The target is a rhodanese domain-containing protein from Microbotryomycetes.

Target sequence: MAQQPEETPWHAAFPTPSRSLADSSLATISAEELRKKVEEQSDMFKRDFLVVDVRRTDFEDAFIKGAVNLPAHSFYPTLPSLLPILSRYRAVIFHCQSSSGRGPRCAGWYQDALDEANISKEQSQAVVLTGGIKAWVKAYGDDENVTVKLGDNGRKM

Starting nanobody binder, numbered sequentially along the chain: EVQLLESGGGEVQPGGSLRLSCAASGFTFSNADMSWYRQAPGKQREWVSIIMRDGNTYYAESVKGRFTISRDNAKNTLYLQMSSLRAEDTAVYYCAREKNYDDDSDWYYGYDYWGQGTLVTVKP

All structures and binding outcomes here are computed predictions, not measurements.

The binder's Tyr101, in CDR3, hydrogen-bonds to target Thr57 and Arg102 and rests against Asp58, Gln97 and Arg102. Should I expect glutamine in place of Tyr101 to boost binding?

Prediction: No, expect a decline. The variant cannot be placed reliably on the target, so its contacts are unknown. Glutamine can still form hydrogen bonds, which suggests that the missing ring matters. The starting design remains the current lead.

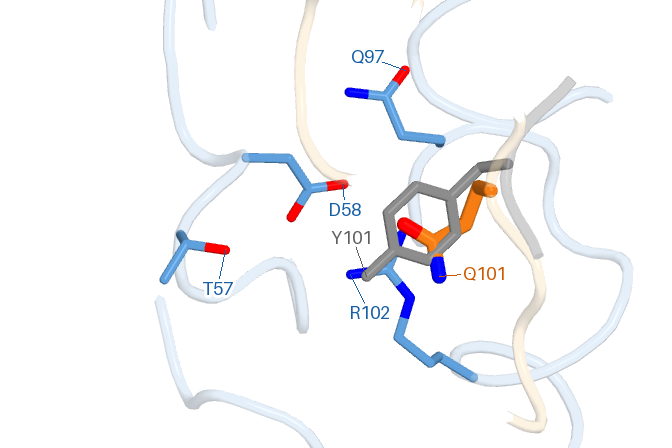
Glutamine (orange) in place of Tyr101 (gray), with target Thr57, Asp58, Gln97 and Arg102 in blue. Throughout, dashed lines are the polar contacts of just the one model drawn; the description keeps to bonds found in a majority of the models.

Asp106, in CDR3, forms a salt bridge with target Arg56, hydrogen-bonds to Thr57 and touches His73, while lying near the like-charged Asp58. Does histidine in place of Asp106 strengthen the binder's hold on the target?

Prediction: No, binding is expected to weaken. No dependable pose emerges, but a largely neutral histidine would probably forfeit the pairing with target Arg56.

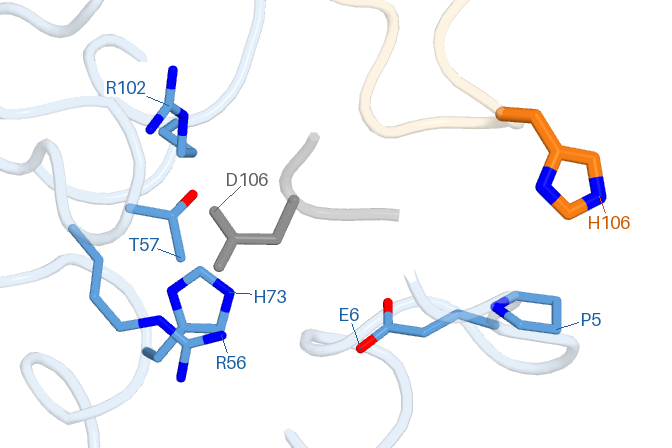
Histidine in place of Asp106, overlaid on the earlier pose, with target Arg56, Thr57, His73 and Arg102.

The ring of binder Tyr101 lies among target Asp58, Gln97 and Arg102. With aspartate in place of Tyr101, does the binder still hold on as well as before?

Prediction: No, it is predicted to hold on less well. Its position is too uncertain to assign contacts. As with glutamine, a smaller polar side chain seems a poor replacement for the broad ring.

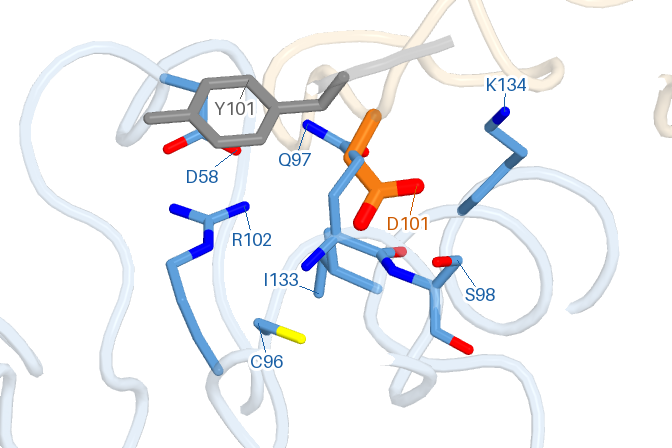
Aspartate in place of Tyr101, overlaid on the earlier pose, with target Asp58, Gln97, Ser98 and Arg102.

Binder Asp106 meets both the positive Arg56 and the aromatic His73 of the target. Should I expect tyrosine in place of Asp106 to boost binding?

Prediction: No, a decline is likely. The bound arrangement is unresolved. Tyrosine and histidine both add bulk and remove a negative charge, so either change could explain why this position prefers aspartate.

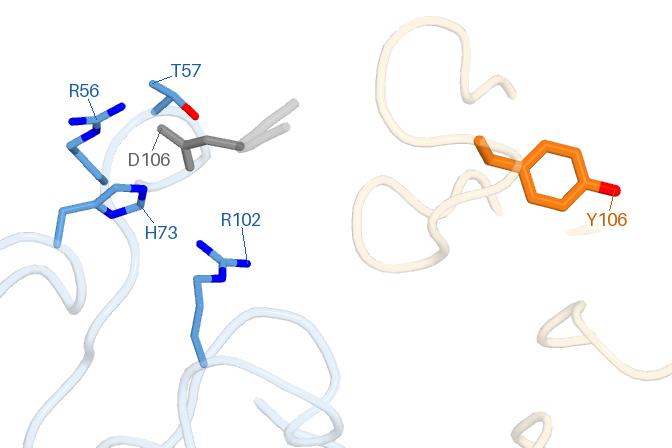
Tyrosine in place of Asp106, overlaid on the earlier pose, with target Arg56, Thr57, His73 and Arg102.

Trp107, in CDR3, makes no lasting contact with the target. With glycine in place of Trp107, does the binder hold on as well as before?

Prediction: Yes, about as well in the model. Glycine makes no consistent contact either, and binder Tyr58 loses its hydrogen bond to the backbone of target Gly131. The large tryptophan ring apparently contributes little. The substitution is not carried forward.

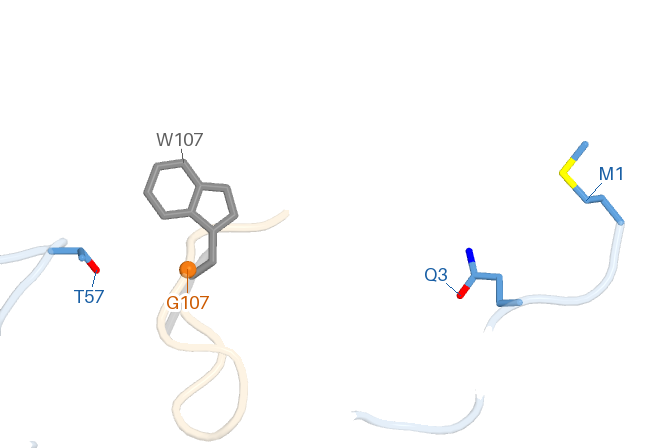
Glycine in place of Trp107, with target Met1, Gln3 and Thr57.

Tyr58, in CDR2, lies against target Thr130, Gly131 and Ala135 and hydrogen-bonds to the Gly131 backbone. Does phenylalanine in place of Tyr58 strengthen the binder's hold?

Prediction: Yes, predicted binding strengthens. The ring keeps the same neighbors without the hydrogen bond, while binder Tyr108 loses its packing against target Glu60. Burying a hydroxyl means stripping water from it, and the hydrogen bond may not have repaid that cost. This variant becomes the current lead.

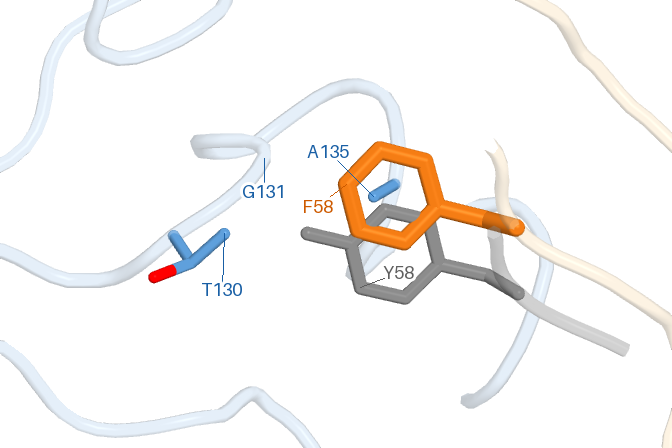
Phenylalanine in place of Tyr58, with target Thr130, Gly131 and Ala135.

Ser105, in CDR3, only grazes target Gln3. Should I expect tyrosine in place of Ser105 to boost binding?

Prediction: Yes, a boost is likely. Tyrosine lies along target Glu7, Thr8 and Pro9, and binder Tyr108 regains its packing against target Glu60. Aromatic rings sit well against proline, and this one probably covers loop surface that serine cannot reach. Tyr105 joins Phe58 in the current lead.

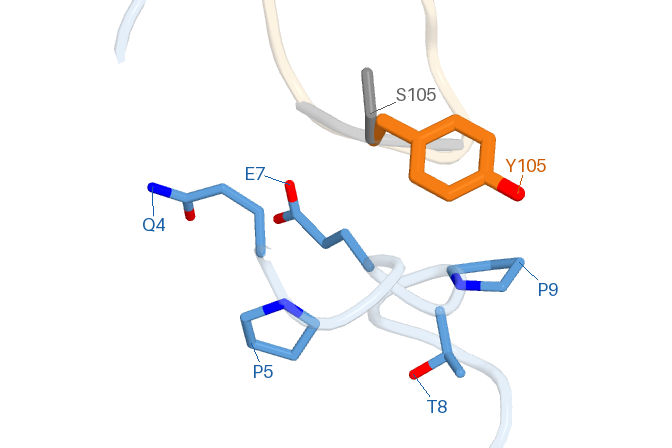
Tyrosine in place of Ser105, with target Glu7, Thr8 and Pro9.

Ile50, in CDR2, touches Lys134 and Lys138 on a target helix. Does phenylalanine in place of Ile50 strengthen the binder's hold?

Prediction: Yes, computed binding is stronger. Phenylalanine contacts both lysines and also target Ala135. Nearby, binder Met52 moves from target Lys134 to Ser98, and binder Glu98 comes against Lys134. Lysine has a long hydrocarbon stem beneath its charge, and the wider ring plausibly covers those stems more fully. The current lead now also carries Phe50.

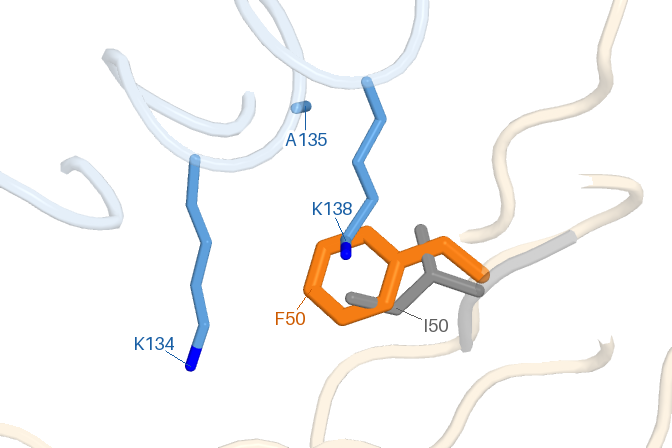
Phenylalanine in place of Ile50, with target Lys134, Ala135 and Lys138.

Gly110, in CDR3, has no regular partner on the target. With proline in place of Gly110, does the binder still hold on as well?

Prediction: No, its modelled hold is weaker. Proline just brushes target Glu60. Binder Lys99 gains a salt bridge to target Asp61, but binder Tyr101 loses its hydrogen bond to target Thr57, and some packing against the target helix disappears. Proline restricts the backbone far more than glycine does, so it may reshape the loop unfavorably.

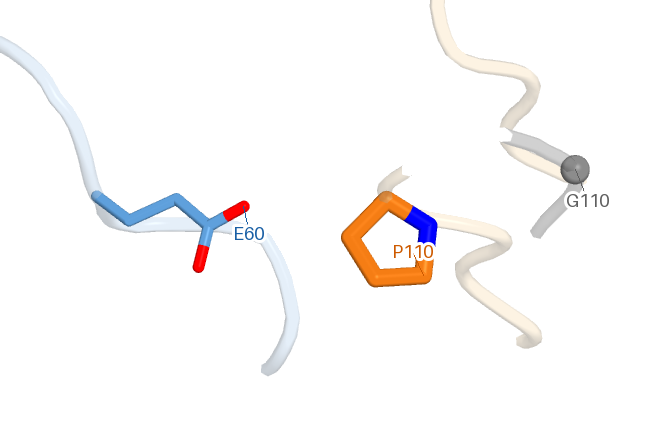
Proline in place of Gly110, with the earlier binder overlaid on the new pose beside target Glu60.

Binder Phe50 covers target Lys134, Ala135 and Lys138. Should I expect glutamate in place of Phe50 to boost binding?

Prediction: No, expect a steep decline. The variant has no trustworthy pose. An acid might seem a natural partner for lysines, but phenylalanine and isoleucine both fit here, suggesting that this position needs nonpolar contact. Binder Asp33 and Glu98 already pair with those charges in the current lead.

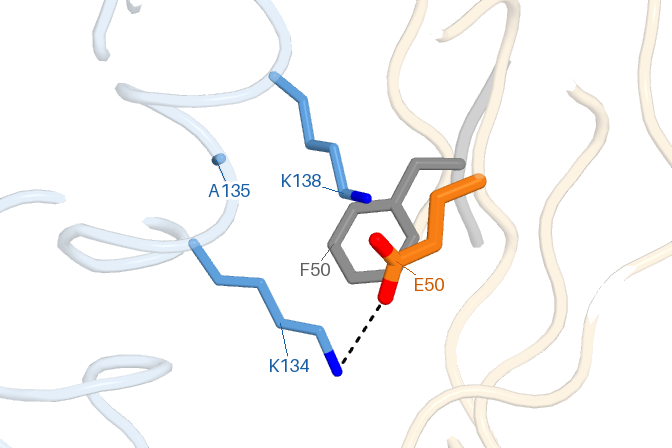
Glutamate in place of Phe50, with target Lys134, Ala135 and Lys138.

Binder Phe58 rests on target Thr130, Gly131 and Ala135. With histidine in place of Phe58, does the binder hold on as well as before?

Prediction: No, it is expected to hold on far less well. Histidine keeps only the contact with Ala135. Its smaller, more polar ring probably suits this uncharged patch poorly, which agrees with phenylalanine also outranking tyrosine.

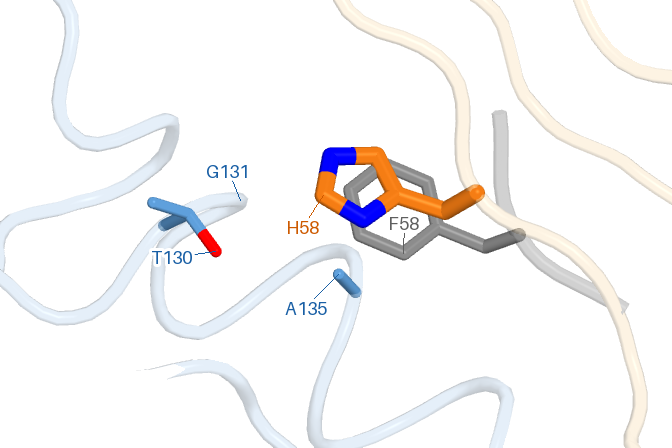
Histidine in place of Phe58, with target Thr130, Gly131 and Ala135.

In the current lead, Tyr101 hydrogen-bonds to target Thr57 and still touches Asp58, Gln97 and Arg102. Should I expect aspartate in place of Tyr101 to boost binding in this setting?

Prediction: No, expect a large decline. In this trial aspartate touches target Gln97, hydrogen-bonds to Ser98 and forms a salt bridge with Arg102, but the links to Thr57 and Asp58 are gone. Binder Asp103 also loses its packing against target Arg102. The new polar contacts apparently cannot make up for tyrosine's reach and surface.

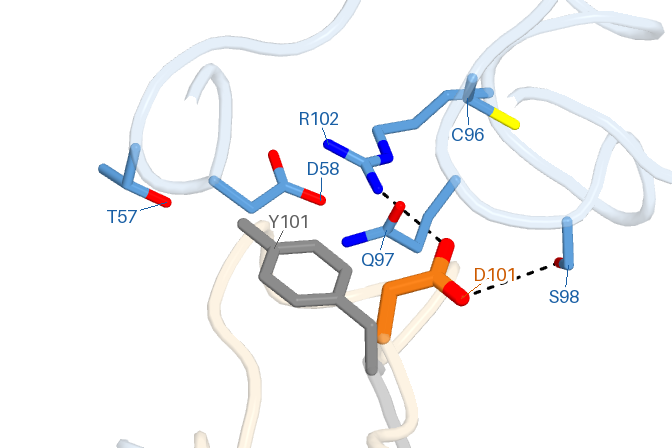
Aspartate in place of Tyr101, with target Thr57, Asp58, Gln97, Ser98 and Arg102.

Asp33, in CDR1, forms a salt bridge with target Lys134. Does isoleucine in place of Asp33 strengthen the binder's hold?

Prediction: No, predicted binding gets weaker. Isoleucine touches Lys134 but cannot balance its charge. Binder Glu98 switches its salt bridge from target Lys138 to Lys134, and the backbone of binder Lys99 loses its hydrogen bond to Lys134. Each lysine seems to need its own acidic partner.

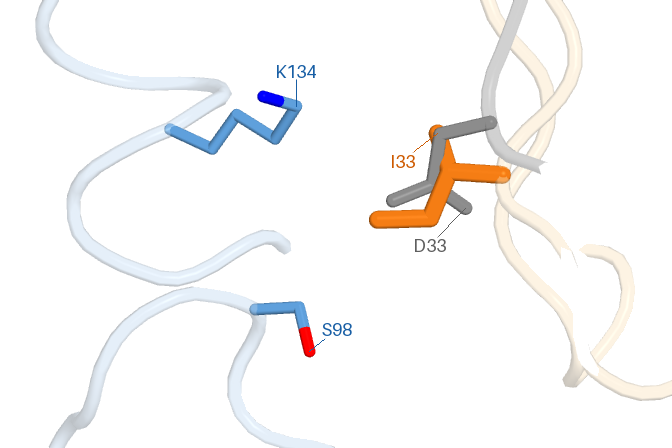
Isoleucine in place of Asp33, with target Ser98 and Lys134.

Glu98, in CDR3, leans against target Lys134 and forms a salt bridge with Lys138. With tryptophan in place of Glu98, does the binder still hold on as well?

Prediction: No, the computed hold is much weaker. The binder shifts, leaving tryptophan against target Ala2. Binder Asp33 loses its salt bridge to target Lys134, and framework residues Tyr37 and Trp47 lose their contacts with Lys138. A bulky, uncharged ring probably cannot fit into the network around these lysines.

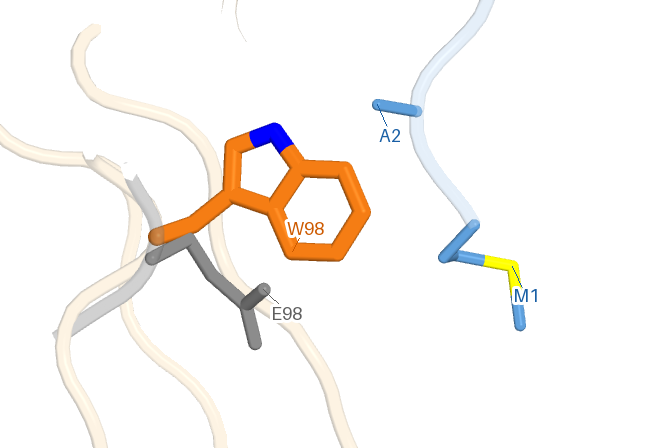
Tryptophan in place of Glu98, with the earlier binder overlaid on the new pose beside target Met1 and Ala2.

Met52, in CDR2, nestles against target Ser98 and Gly131. Should I expect phenylalanine in place of Met52 to boost binding?

Prediction: No, expect a decline. Phenylalanine keeps both neighbors and adds target Lys134, which also gains a hydrogen bond from binder Asn100. Farther away, binder Asp106 loses a salt bridge that it makes to target Arg102 in the current lead. These mixed changes do not clearly explain the outcome.

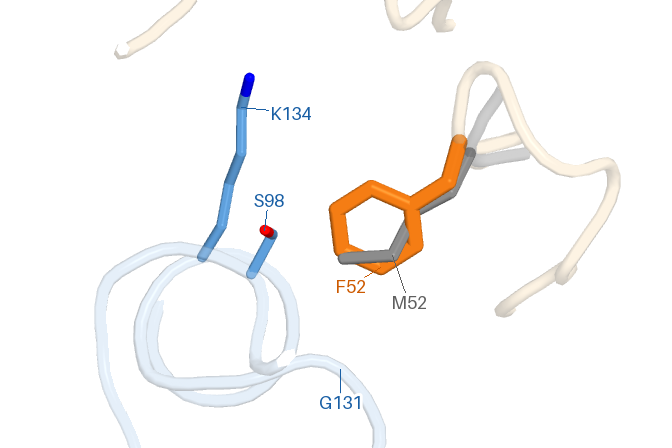
Phenylalanine in place of Met52, with target Ser98, Gly131 and Lys134.

Binder Glu98 touches target Lys134 while pairing with the charge of Lys138. Does aspartate in place of Glu98 strengthen the binder's hold?

Prediction: No, modelled binding stays roughly where it was. The shorter acid gives up the Lys134 contact but keeps the salt bridge, and binder Ser35 gains a hydrogen bond to target Lys138. Together with the tryptophan trial, this suggests that charge matters more than exact length. The current lead keeps Glu98.

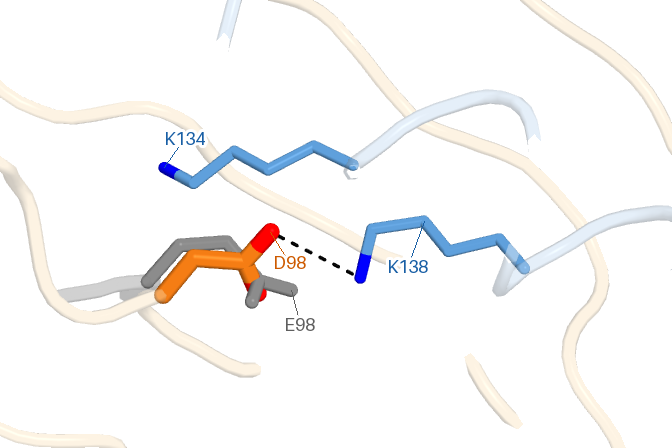
Aspartate in place of Glu98, with target Lys134 and Lys138.

Tyr108, in CDR3, lies across target Asp58 and Glu60 and hydrogen-bonds to Glu60. With histidine in place of Tyr108, does the binder hold on as well as before?

Prediction: No, it is predicted to hold on less well. Histidine leaves both acids and only skims target Ala2, while binder Asp106 loses its salt bridge to target Arg102. The shorter ring probably cannot reproduce tyrosine's combined packing and hydrogen bonding.

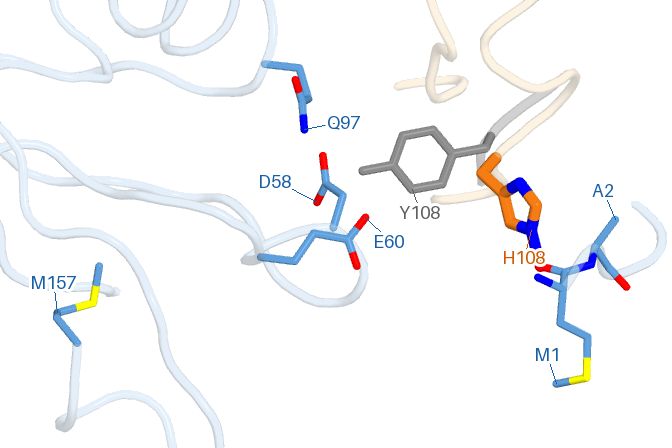
Histidine in place of Tyr108, with target Ala2, Asp58 and Glu60.

The best design overall carries phenylalanine in place of Ile50, phenylalanine in place of Tyr58 and tyrosine in place of Ser105. Its predicted binding is far better than the starting design's, although the modelled interface is only moderately certain.

Its sequence: EVQLLESGGGEVQPGGSLRLSCAASGFTFSNADMSWYRQAPGKQREWVSFIMRDGNTFYAESVKGRFTISRDNAKNTLYLQMSSLRAEDTAVYYCAREKNYDDDYDWYYGYDYWGQGTLVTVKP

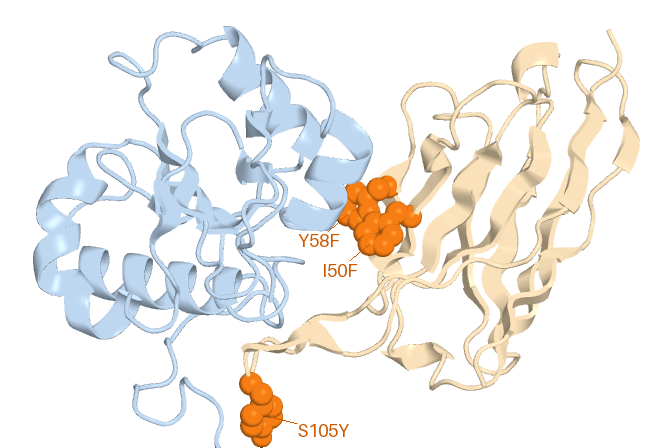
The whole final complex, with the target pale blue, the binder pale orange and the side chains that differ from the start as orange spheres.

The predictions favor a binder that meets the target helix around Lys134 and Lys138 with both nonpolar surface and negative charge. On the binder, that means phenylalanine at 50 against the lysines, phenylalanine at 58 on the neighboring patch, aspartate at 33 and either acid at 98. Framework Tyr37 and Trp47 also contact this helix, though neither is varied here.

Along the target's loops, the favored binder has tyrosines at 101, 105 and 108, and aspartate at 106 facing target Arg56 and Arg102. Binder Asp103 and Asp104 add untested polar contacts, whereas the side chain at 107 appears dispensable.

The predictions argue against an acid at binder position 50, a polar ring at 58, smaller side chains at 101 or 108, proline at 110, and uncharged replacements at 33, 98 or 106. Aromatic bulk is favored only at particular sites: it is expected to help at 50 and 105, but to hurt at 52, 98 and 106.